The target is the anti-anti-sigma factor from Marinobacterium.

Target sequence: MGLEIKQDNTTAFVGVQDEMTIYTVALHWDQLSPLLAQVKAMELDLSAVTEIDSAGVQLLLALKQESTRLHNRFELCRPNDGVVELLQLLRLEQALPVAAGVSGQEAVCNG

Starting nanobody, numbered sequentially along the chain: DVQLVESGGGLVQPGGSLRLSCAASESIESIILLAWYRQGPGEQRELVAVISSLGNSVYADSVKGRFTISRDNAKNMVYLLMSNLRPEDTAVYYCNRDWFGPWGQGTQVTVSS

Co-folded model of the target and the binder:
Amino acid sequence: MGLEIKQDNTTAFVGVQDEMTIYTVALHWDQLSPLLAQVKAMELDLSAVTEIDSAGVQLLLALKQESTRLHNRFELCRPNDGVVELLQLLRLEQALPVAAGVSGQEAVCNG
Amino acid sequence: DVQLVESGGGLVQPGGSLRLSCAASESIESIILLAWYRQGPGEQRELVAVISSLGNSVYADSVKGRFTISRDNAKNMVYLLMSNLRPEDTAVYYCNRDWFGPWGQGTQVTVSS
């Protein structure tokens, strides 16, 4: 399993340590979707993703859509160059925005 | 609750072409990603091609240069144009908006001499 998962009472902090591809997304979904029901927020760190394809992007959209349905906060954090490039090719930067910092307070992902 | 129904499959010779169609029960204009998947005999389902709401597309390596995904928002249709077909393209093809959906019945493509 290539996910690093930490959580408190309200937030799941997930780091992806393997690929996000057609071969892995079903396993990632099976691990992450029940967690969305247990928390109020998920913060997904994409800095260590080793490879991503279009199925990986579909997983991100599915997680965001499910988080919206559950009224949960969902944040994408620190996407590496491979993730950024694919989102740009699909022109999905607006649909899958990277978490932005808040002025004067430490925000998760962006301080 | 968008329903997606696949059609256009058939028997084709190697090197041939087919166009698959996916009819949506309601507007697809707001659907961010639409994709074609396939499942060959005894194989796991795999992603073939994906198209964004802006018309940008990405393909699995095995089909790059041979397949073209497109969407027609006015007709609520998604298409997969397959050319230079090979026996390993034999599969049931599915159209879906996400990986975990409910899956439709798919459309069979068989490539054999």

All structures and binding outcomes described here are computational predictions, and none comes from an experiment.

## Mutant 1: A35I

The edit A35I enlarges an alanine in CDR1, whose contacts are unknown because the starting design cannot be placed reliably on the target. The mutant outperforms the start in silico and becomes the reference, the best design so far, on which further edits are made. I35 rests against target S54 and Q58, suggesting that its branched side chain helps seat the binder on this helix.

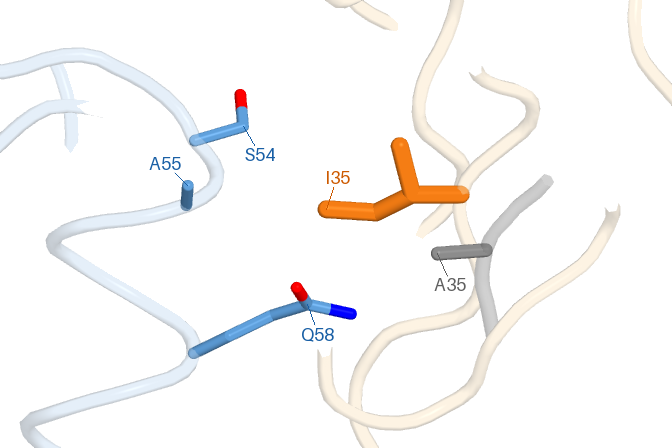
A35I with target S54, A55 and Q58, showing the old side chain in gray, the new one in orange and target residues in blue. These views use one predicted model apiece and draw its polar contacts as dashes; the description keeps to bonds found in a majority of the models.

## Mutant 2: N56G

In CDR2, N56G removes a side chain that lies against target L90 and R91. The edit is expected to enhance affinity greatly and is carried forward. G56 only grazes target L89, L90 and R91, so the benefit may come from relieved crowding or from a backbone turn that glycine adopts easily.

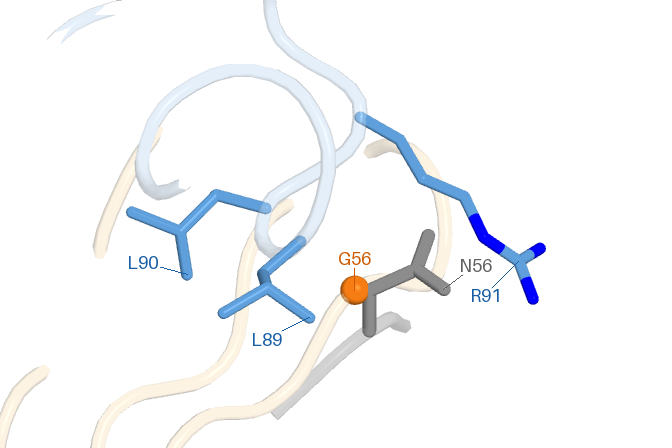
N56G beside target L89, L90 and R91.

## Mutant 3: I32L and L54P

I32L alters a CDR1 residue touching target L61 and L92, while L54P alters a CDR2 residue touching target R91. The mutant is about level by the score, and the reference stands. L32 retains only target L61, whereas P54 meets R91 and L92 and forms a backbone hydrogen bond to R91. Gains and losses may cancel.

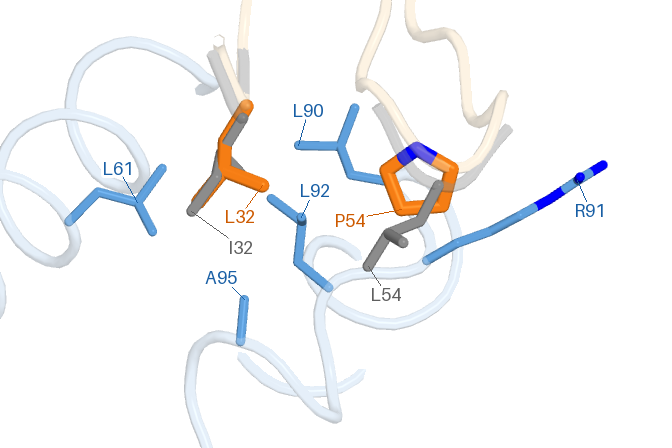
I32L and L54P with target L61, L90, R91, L92 and A95.

## Mutant 4: V58M

V58M lengthens a CDR2 side chain that contacts target L89 and L90. By the model, this mutant is less likely to bind, and it is set aside. M58 reaches target L86 instead, and that contact apparently does not compensate for leaving the two adjacent leucines.

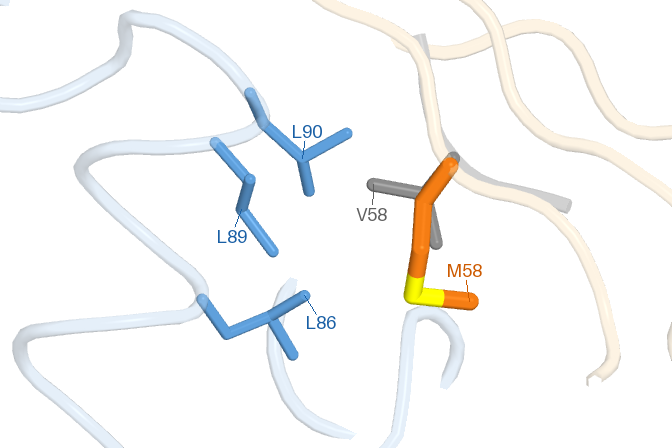
V58M near target L86, L89 and L90.

## Mutant 5: S57G

S57G replaces a CDR2 serine that brushes target L89 and L90. The mutant underperforms the reference in silico. G57 keeps only a faint contact with target L89. Since little contact is lost, a plausible cost is excess loop flexibility from consecutive glycines at binder positions 56 and 57.

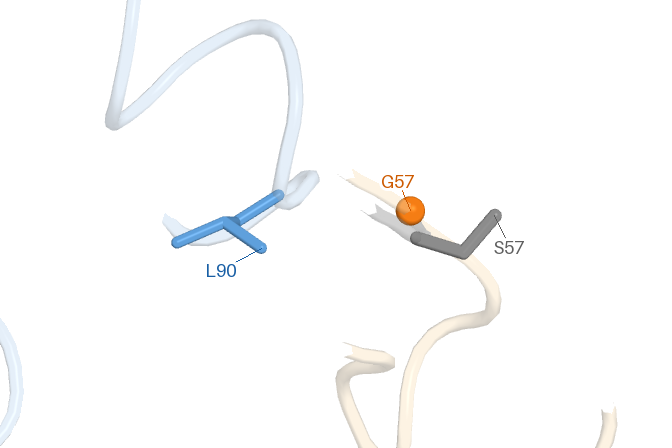
S57G with target L90.

## Mutant 6: G56T

G56T puts a branched side chain where the binder's glycine skims target L89, L90 and R91. The result is far inferior by the score, so glycine stays. T56 sits against target L90, as the original asparagine does. Both fare much worse than glycine, which suggests that this turn has little tolerance for a side chain.

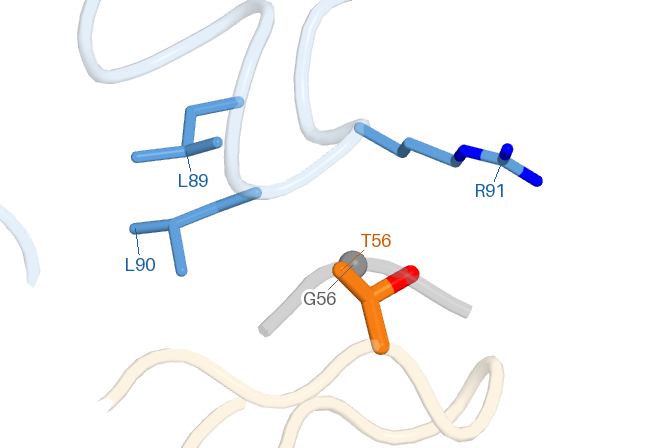
G56T beside target L89, L90 and R91.

## Mutant 7: S57T and V58D

S57T and V58D change neighboring CDR2 residues that meet target L89 and L90, the serine lightly and the valine more fully. The pair is expected to enhance affinity, and this mutant becomes the reference. T57 remains peripheral, and D58 contacts only target L89. Elsewhere, binder L54 and N96 gain backbone hydrogen bonds to target R91 and Q58, respectively, while binder Q44 and L47 lose contacts. A shift in seating may explain the gain, but neither edit can be credited alone.

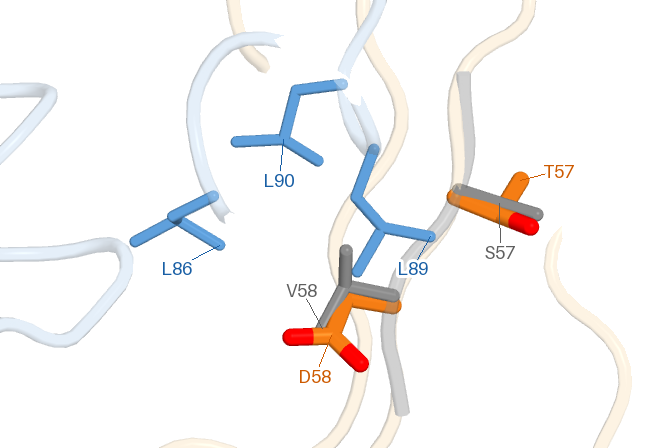
S57T and V58D with target L86, L89 and L90.

## Mutant 8: I35A and L54E

I35A shortens the residue lying against target S54 and Q58, and L54E places an acid where leucine contacts target R91. The mutant is inferior by the score and is not kept. E54 preserves the contact and backbone hydrogen bond with target R91, but A35 scarcely reaches Q58, and binder N96 loses its backbone bond to that glutamine. The contacts point to the alanine as the likelier cause.

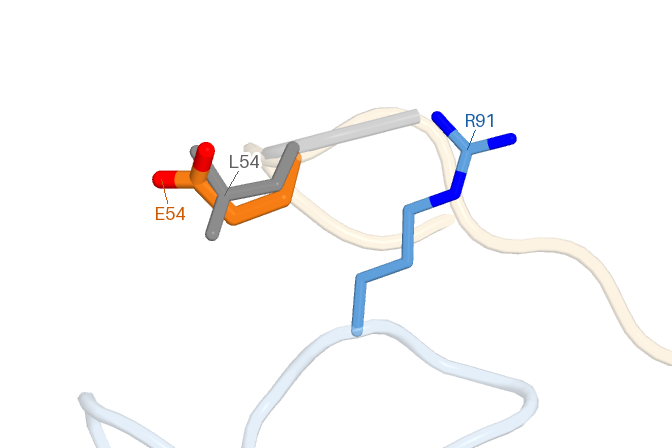
L54E next to target R91.

## Mutant 9: E29S, I35A and W99I

This mutant combines E29S, at a CDR1 position without persistent contacts, I35A, facing target S54 and Q58, and W99I, where a CDR3 tryptophan touches target I22 and V25. It underperforms in silico, leaving the reference unchanged. I99 meets target V25 and A55, while neither S29 nor A35 engages the target steadily. Binder N96 again loses its backbone bond to target Q58, hinting at a shared effect of I35A.

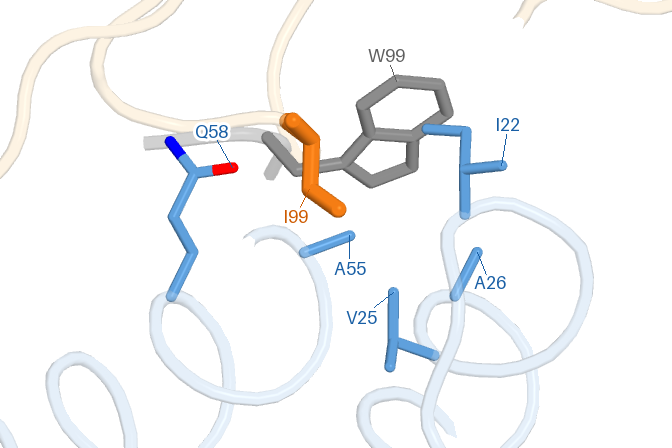
W99I among target I22, V25, A26, A55 and Q58.

## Mutant 10: V50L, N96Q and R97I

V50L enlarges a CDR2 residue touching target S54 and L90, while N96Q and R97I replace CDR3 residues with backbone hydrogen bonds to target Q58. Together they are expected to reduce affinity sharply, and none is retained. The binder can no longer be positioned with confidence. The edits may disrupt the fit around target S54 and Q58, but there are no contacts from which to assign responsibility.

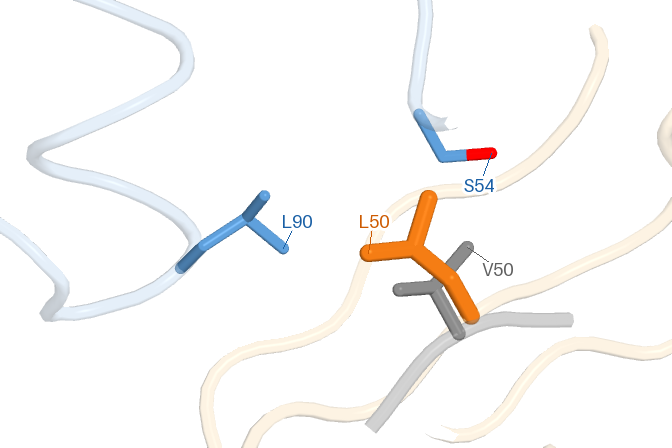
V50L with target S54 and L90.

## Mutant 11: E29S, G56S and W99R

E29S, at a position making no lasting contact, is joined by G56S, close to target L89, L90 and R91, and W99R, where tryptophan meets target I22 and V25. The mutant is far less likely to bind, by the model, and is discarded. S29 stays unengaged, R99 retains only target I22, and S56 leans on target L90 as binder S52 loses target L92. A side chain at position 56 is again suspect, although a charge beside the hydrophobic patch could also be costly.

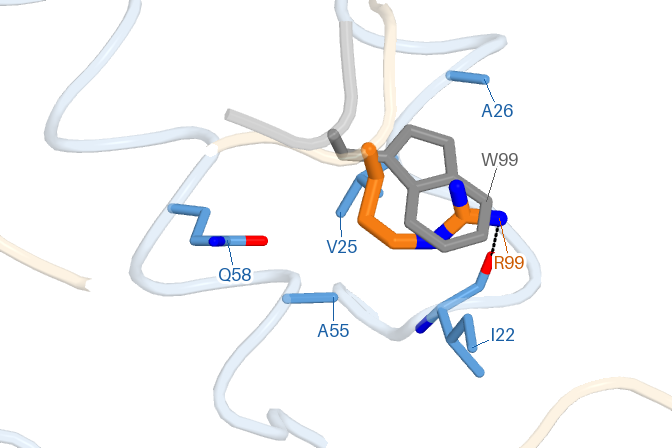
W99R among target I22, V25, A26, A55 and Q58.

## Mutant 12: S53N and L54E

Within CDR2, S53N changes a serine with no stable partner, and L54E changes the leucine against target R91. Predicted affinity is essentially unchanged, and the reference remains. N53 grazes target L92, and E54 keeps the interactions with R91. Target Q58 loses its contact with binder I35 and its hydrogen bond with binder Y37, perhaps offset by new contacts from binder L33 and Q44.

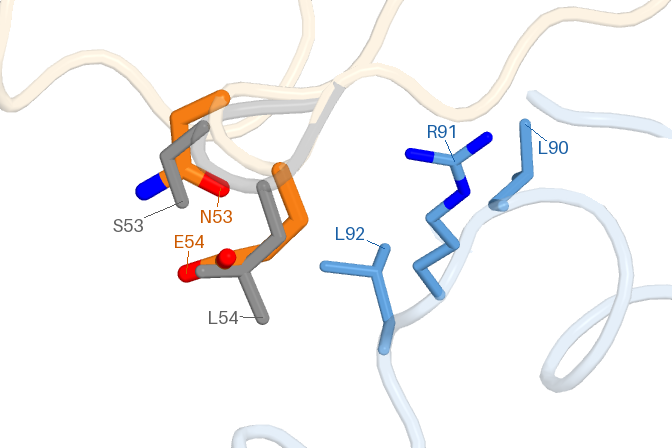
S53N and L54E with target L90, R91 and L92.

## Mutant 13: L54E, W99I and F100M

L54E, beside target R91, now accompanies W99I and F100M in CDR3. The outgoing tryptophan touches target I22 and V25, and the phenylalanine spans target V25, A26, W29, L59 and A62. This mutant is superior by the score and becomes the reference.

E54 holds target R91 as before, I99 contacts V25 and Q58, and M100 contacts V25 and W29. Binder framework residues Q44 and R45 also reach target Y23 and I22, respectively. Smaller CDR3 side chains may let the framework approach, and glutamate may complement the arginine's charge, but the contributions cannot be separated.

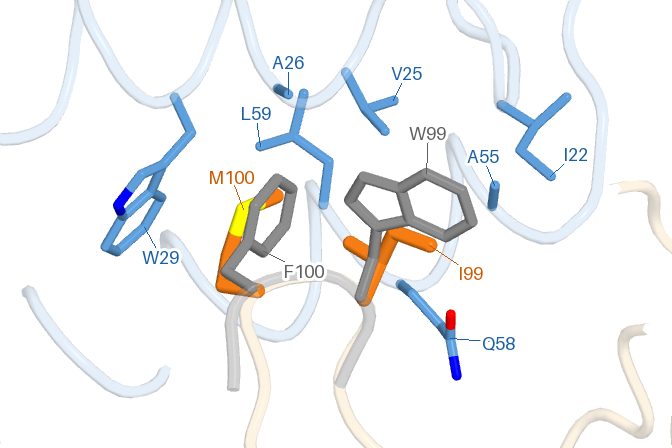
W99I and F100M with target I22, V25, A26, W29, A55, Q58 and L59.

## Mutant 14: I35A and M100F

I35A and M100F restore two starting residues, replacing an isoleucine against target S54 and Q58 and a methionine against target V25 and W29. The combination is expected to reduce affinity and is dropped. F100 recovers its broad footprint, but A35 hardly meets target Q58. Binder L33 and V50 also lose target L90, and binder R45 loses target I22. The extra aromatic contacts apparently cannot make up for loosening elsewhere.

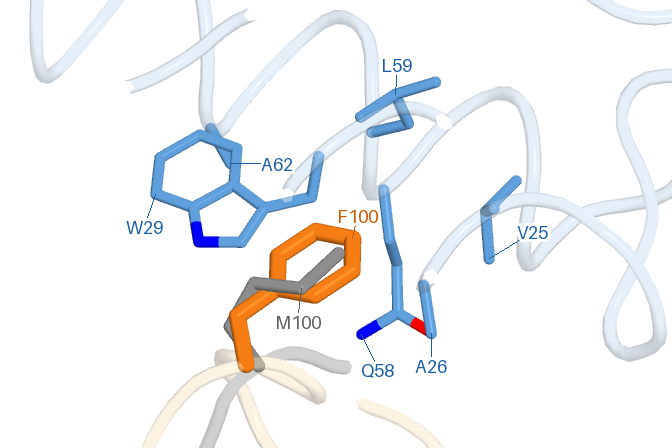
M100F with target V25, A26, W29, Q58, L59 and A62.

## Mutant 15: I35A

Here I35A alone trims the side chain that contacts target S54 and Q58. The mutant underperforms in silico, so isoleucine stays. A35 has no lasting contact, binder L47 and V50 separate from target D53 and L90, and binder N96 loses its backbone bond to target Q58. This isolates the value of I35, which probably supports the surrounding interface as well as making contacts of its own.

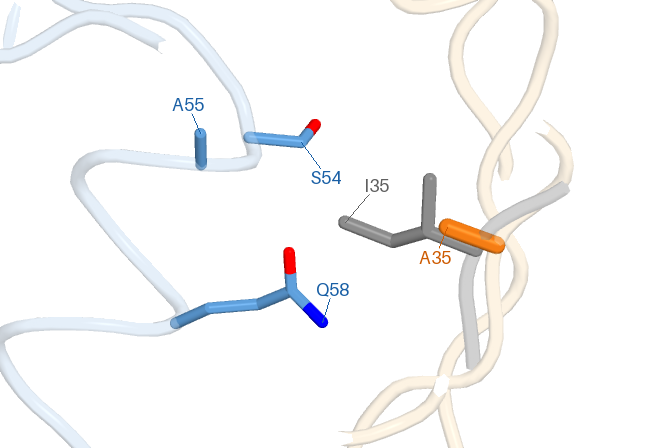
I35A beside target S54, A55 and Q58.

## Mutant 16: T57W

T57W introduces a large ring where the binder's threonine lightly meets target L89 and L90. By the model, the mutant is about as likely to bind as the reference, which is retained. W57 makes the same marginal contacts, suggesting that the added bulk points away from the target.

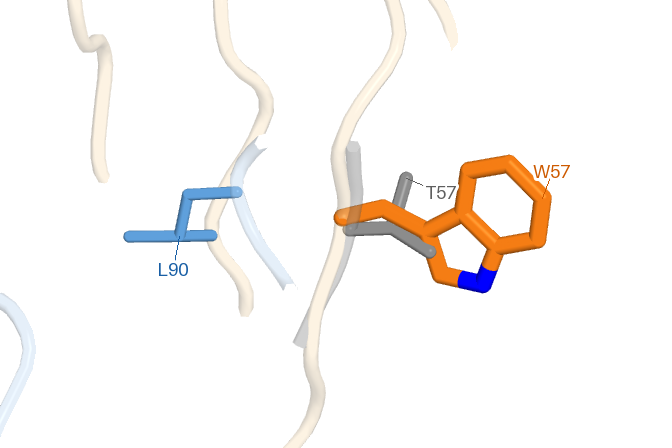
T57W near target L90.

## Mutant 17: L33Y

In CDR1, L33Y replaces a leucine nestled against target V57, L61 and L90. The mutant is inferior by the score and is not adopted. Y33 keeps those partners, adds target S54, Q58 and L92, and hydrogen bonds to the S54 backbone. These richer contacts do not explain the result, though crowding or burial of the hydroxyl might.

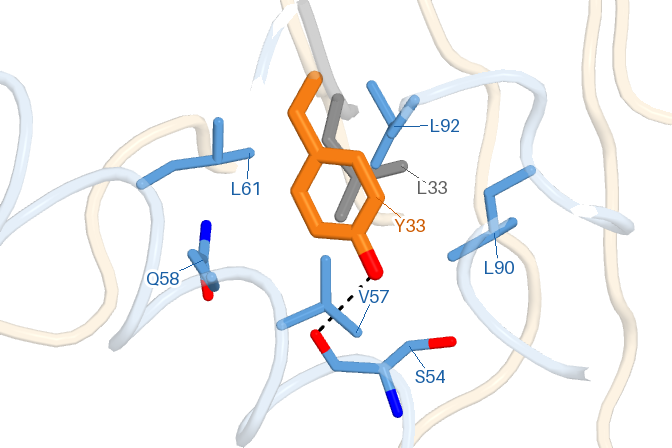
L33Y among target S54, V57, Q58, L61, L90 and L92.

## Mutant 18: L33V

L33V shortens the same leucine, which touches target V57, L61 and L90. The mutant performs comparably in silico, and the reference stands. V33 keeps target L61 and exchanges the other partners for L92, so this hydrophobic surface seems to accept either compact aliphatic residue.

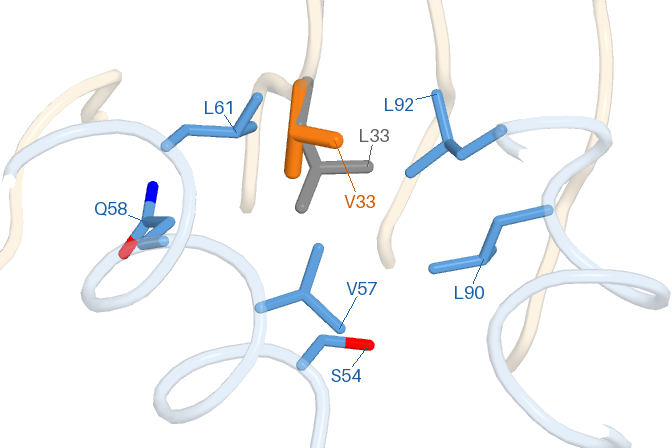
L33V among target S54, V57, Q58, L61, L90 and L92.

## The final design and the target's preferences

The best design overall is mutant 13, which carries A35I, L54E, N56G, S57T, V58D, W99I and F100M. It is far superior to the start by the score, and its interface is predicted with confidence.

Final sequence: DVQLVESGGGLVQPGGSLRLSCAASESIESIILLIWYRQGPGEQRELVAVISSEGGTDYADSVKGRFTISRDNAKNMVYLLMSNLRPEDTAVYYCNRDIMGPWGQGTQVTVSS

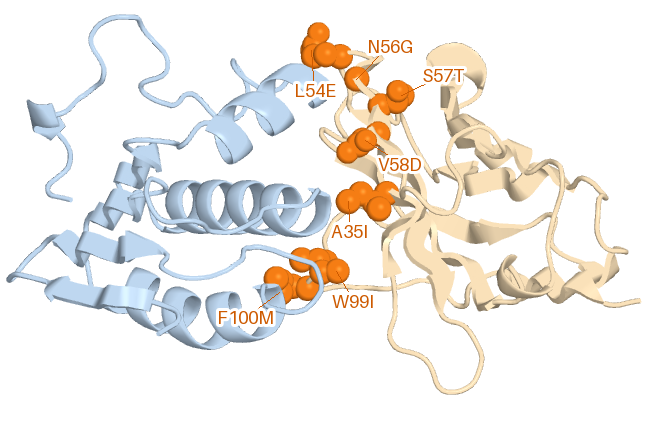
The final complex, with the target in pale blue, the binder in pale orange and side chains that differ from the start as orange spheres.

The predictions favor a binder organized around target Q58, which forms hydrogen bonds with binder Y37, N96 and R97 and lies against I35 and I99. Isoleucine is preferred to alanine at binder position 35. Nearby, the aliphatic binder residues I32, L33 and V50 cover the hydrophobic surface that includes target V57, L61, L90 and L92. Position 33 accepts leucine or valine, whereas tyrosine is disfavored despite its additional contacts.

Along target L89 to L92, the strongest preference is for glycine at binder position 56, with S52 and the residue at 54 supplying hydrogen bonds that involve the backbone. Position 54 appears tolerant of different side chains. Position 57 accepts threonine or tryptophan, and aspartate at 58 is favored in combination with T57. Facing target V25 and W29, the nonaromatic hydrophobic pair I99 and M100 is favored, although the evidence comes jointly with E54.

The predictions argue against adding a side chain at binder position 56, shrinking 35 to alanine, placing glycine at 57 or methionine at 58, and combining V50L, N96Q and R97I. Throughout, the fit of the whole interface appears to matter more than how much of the target any one side chain touches.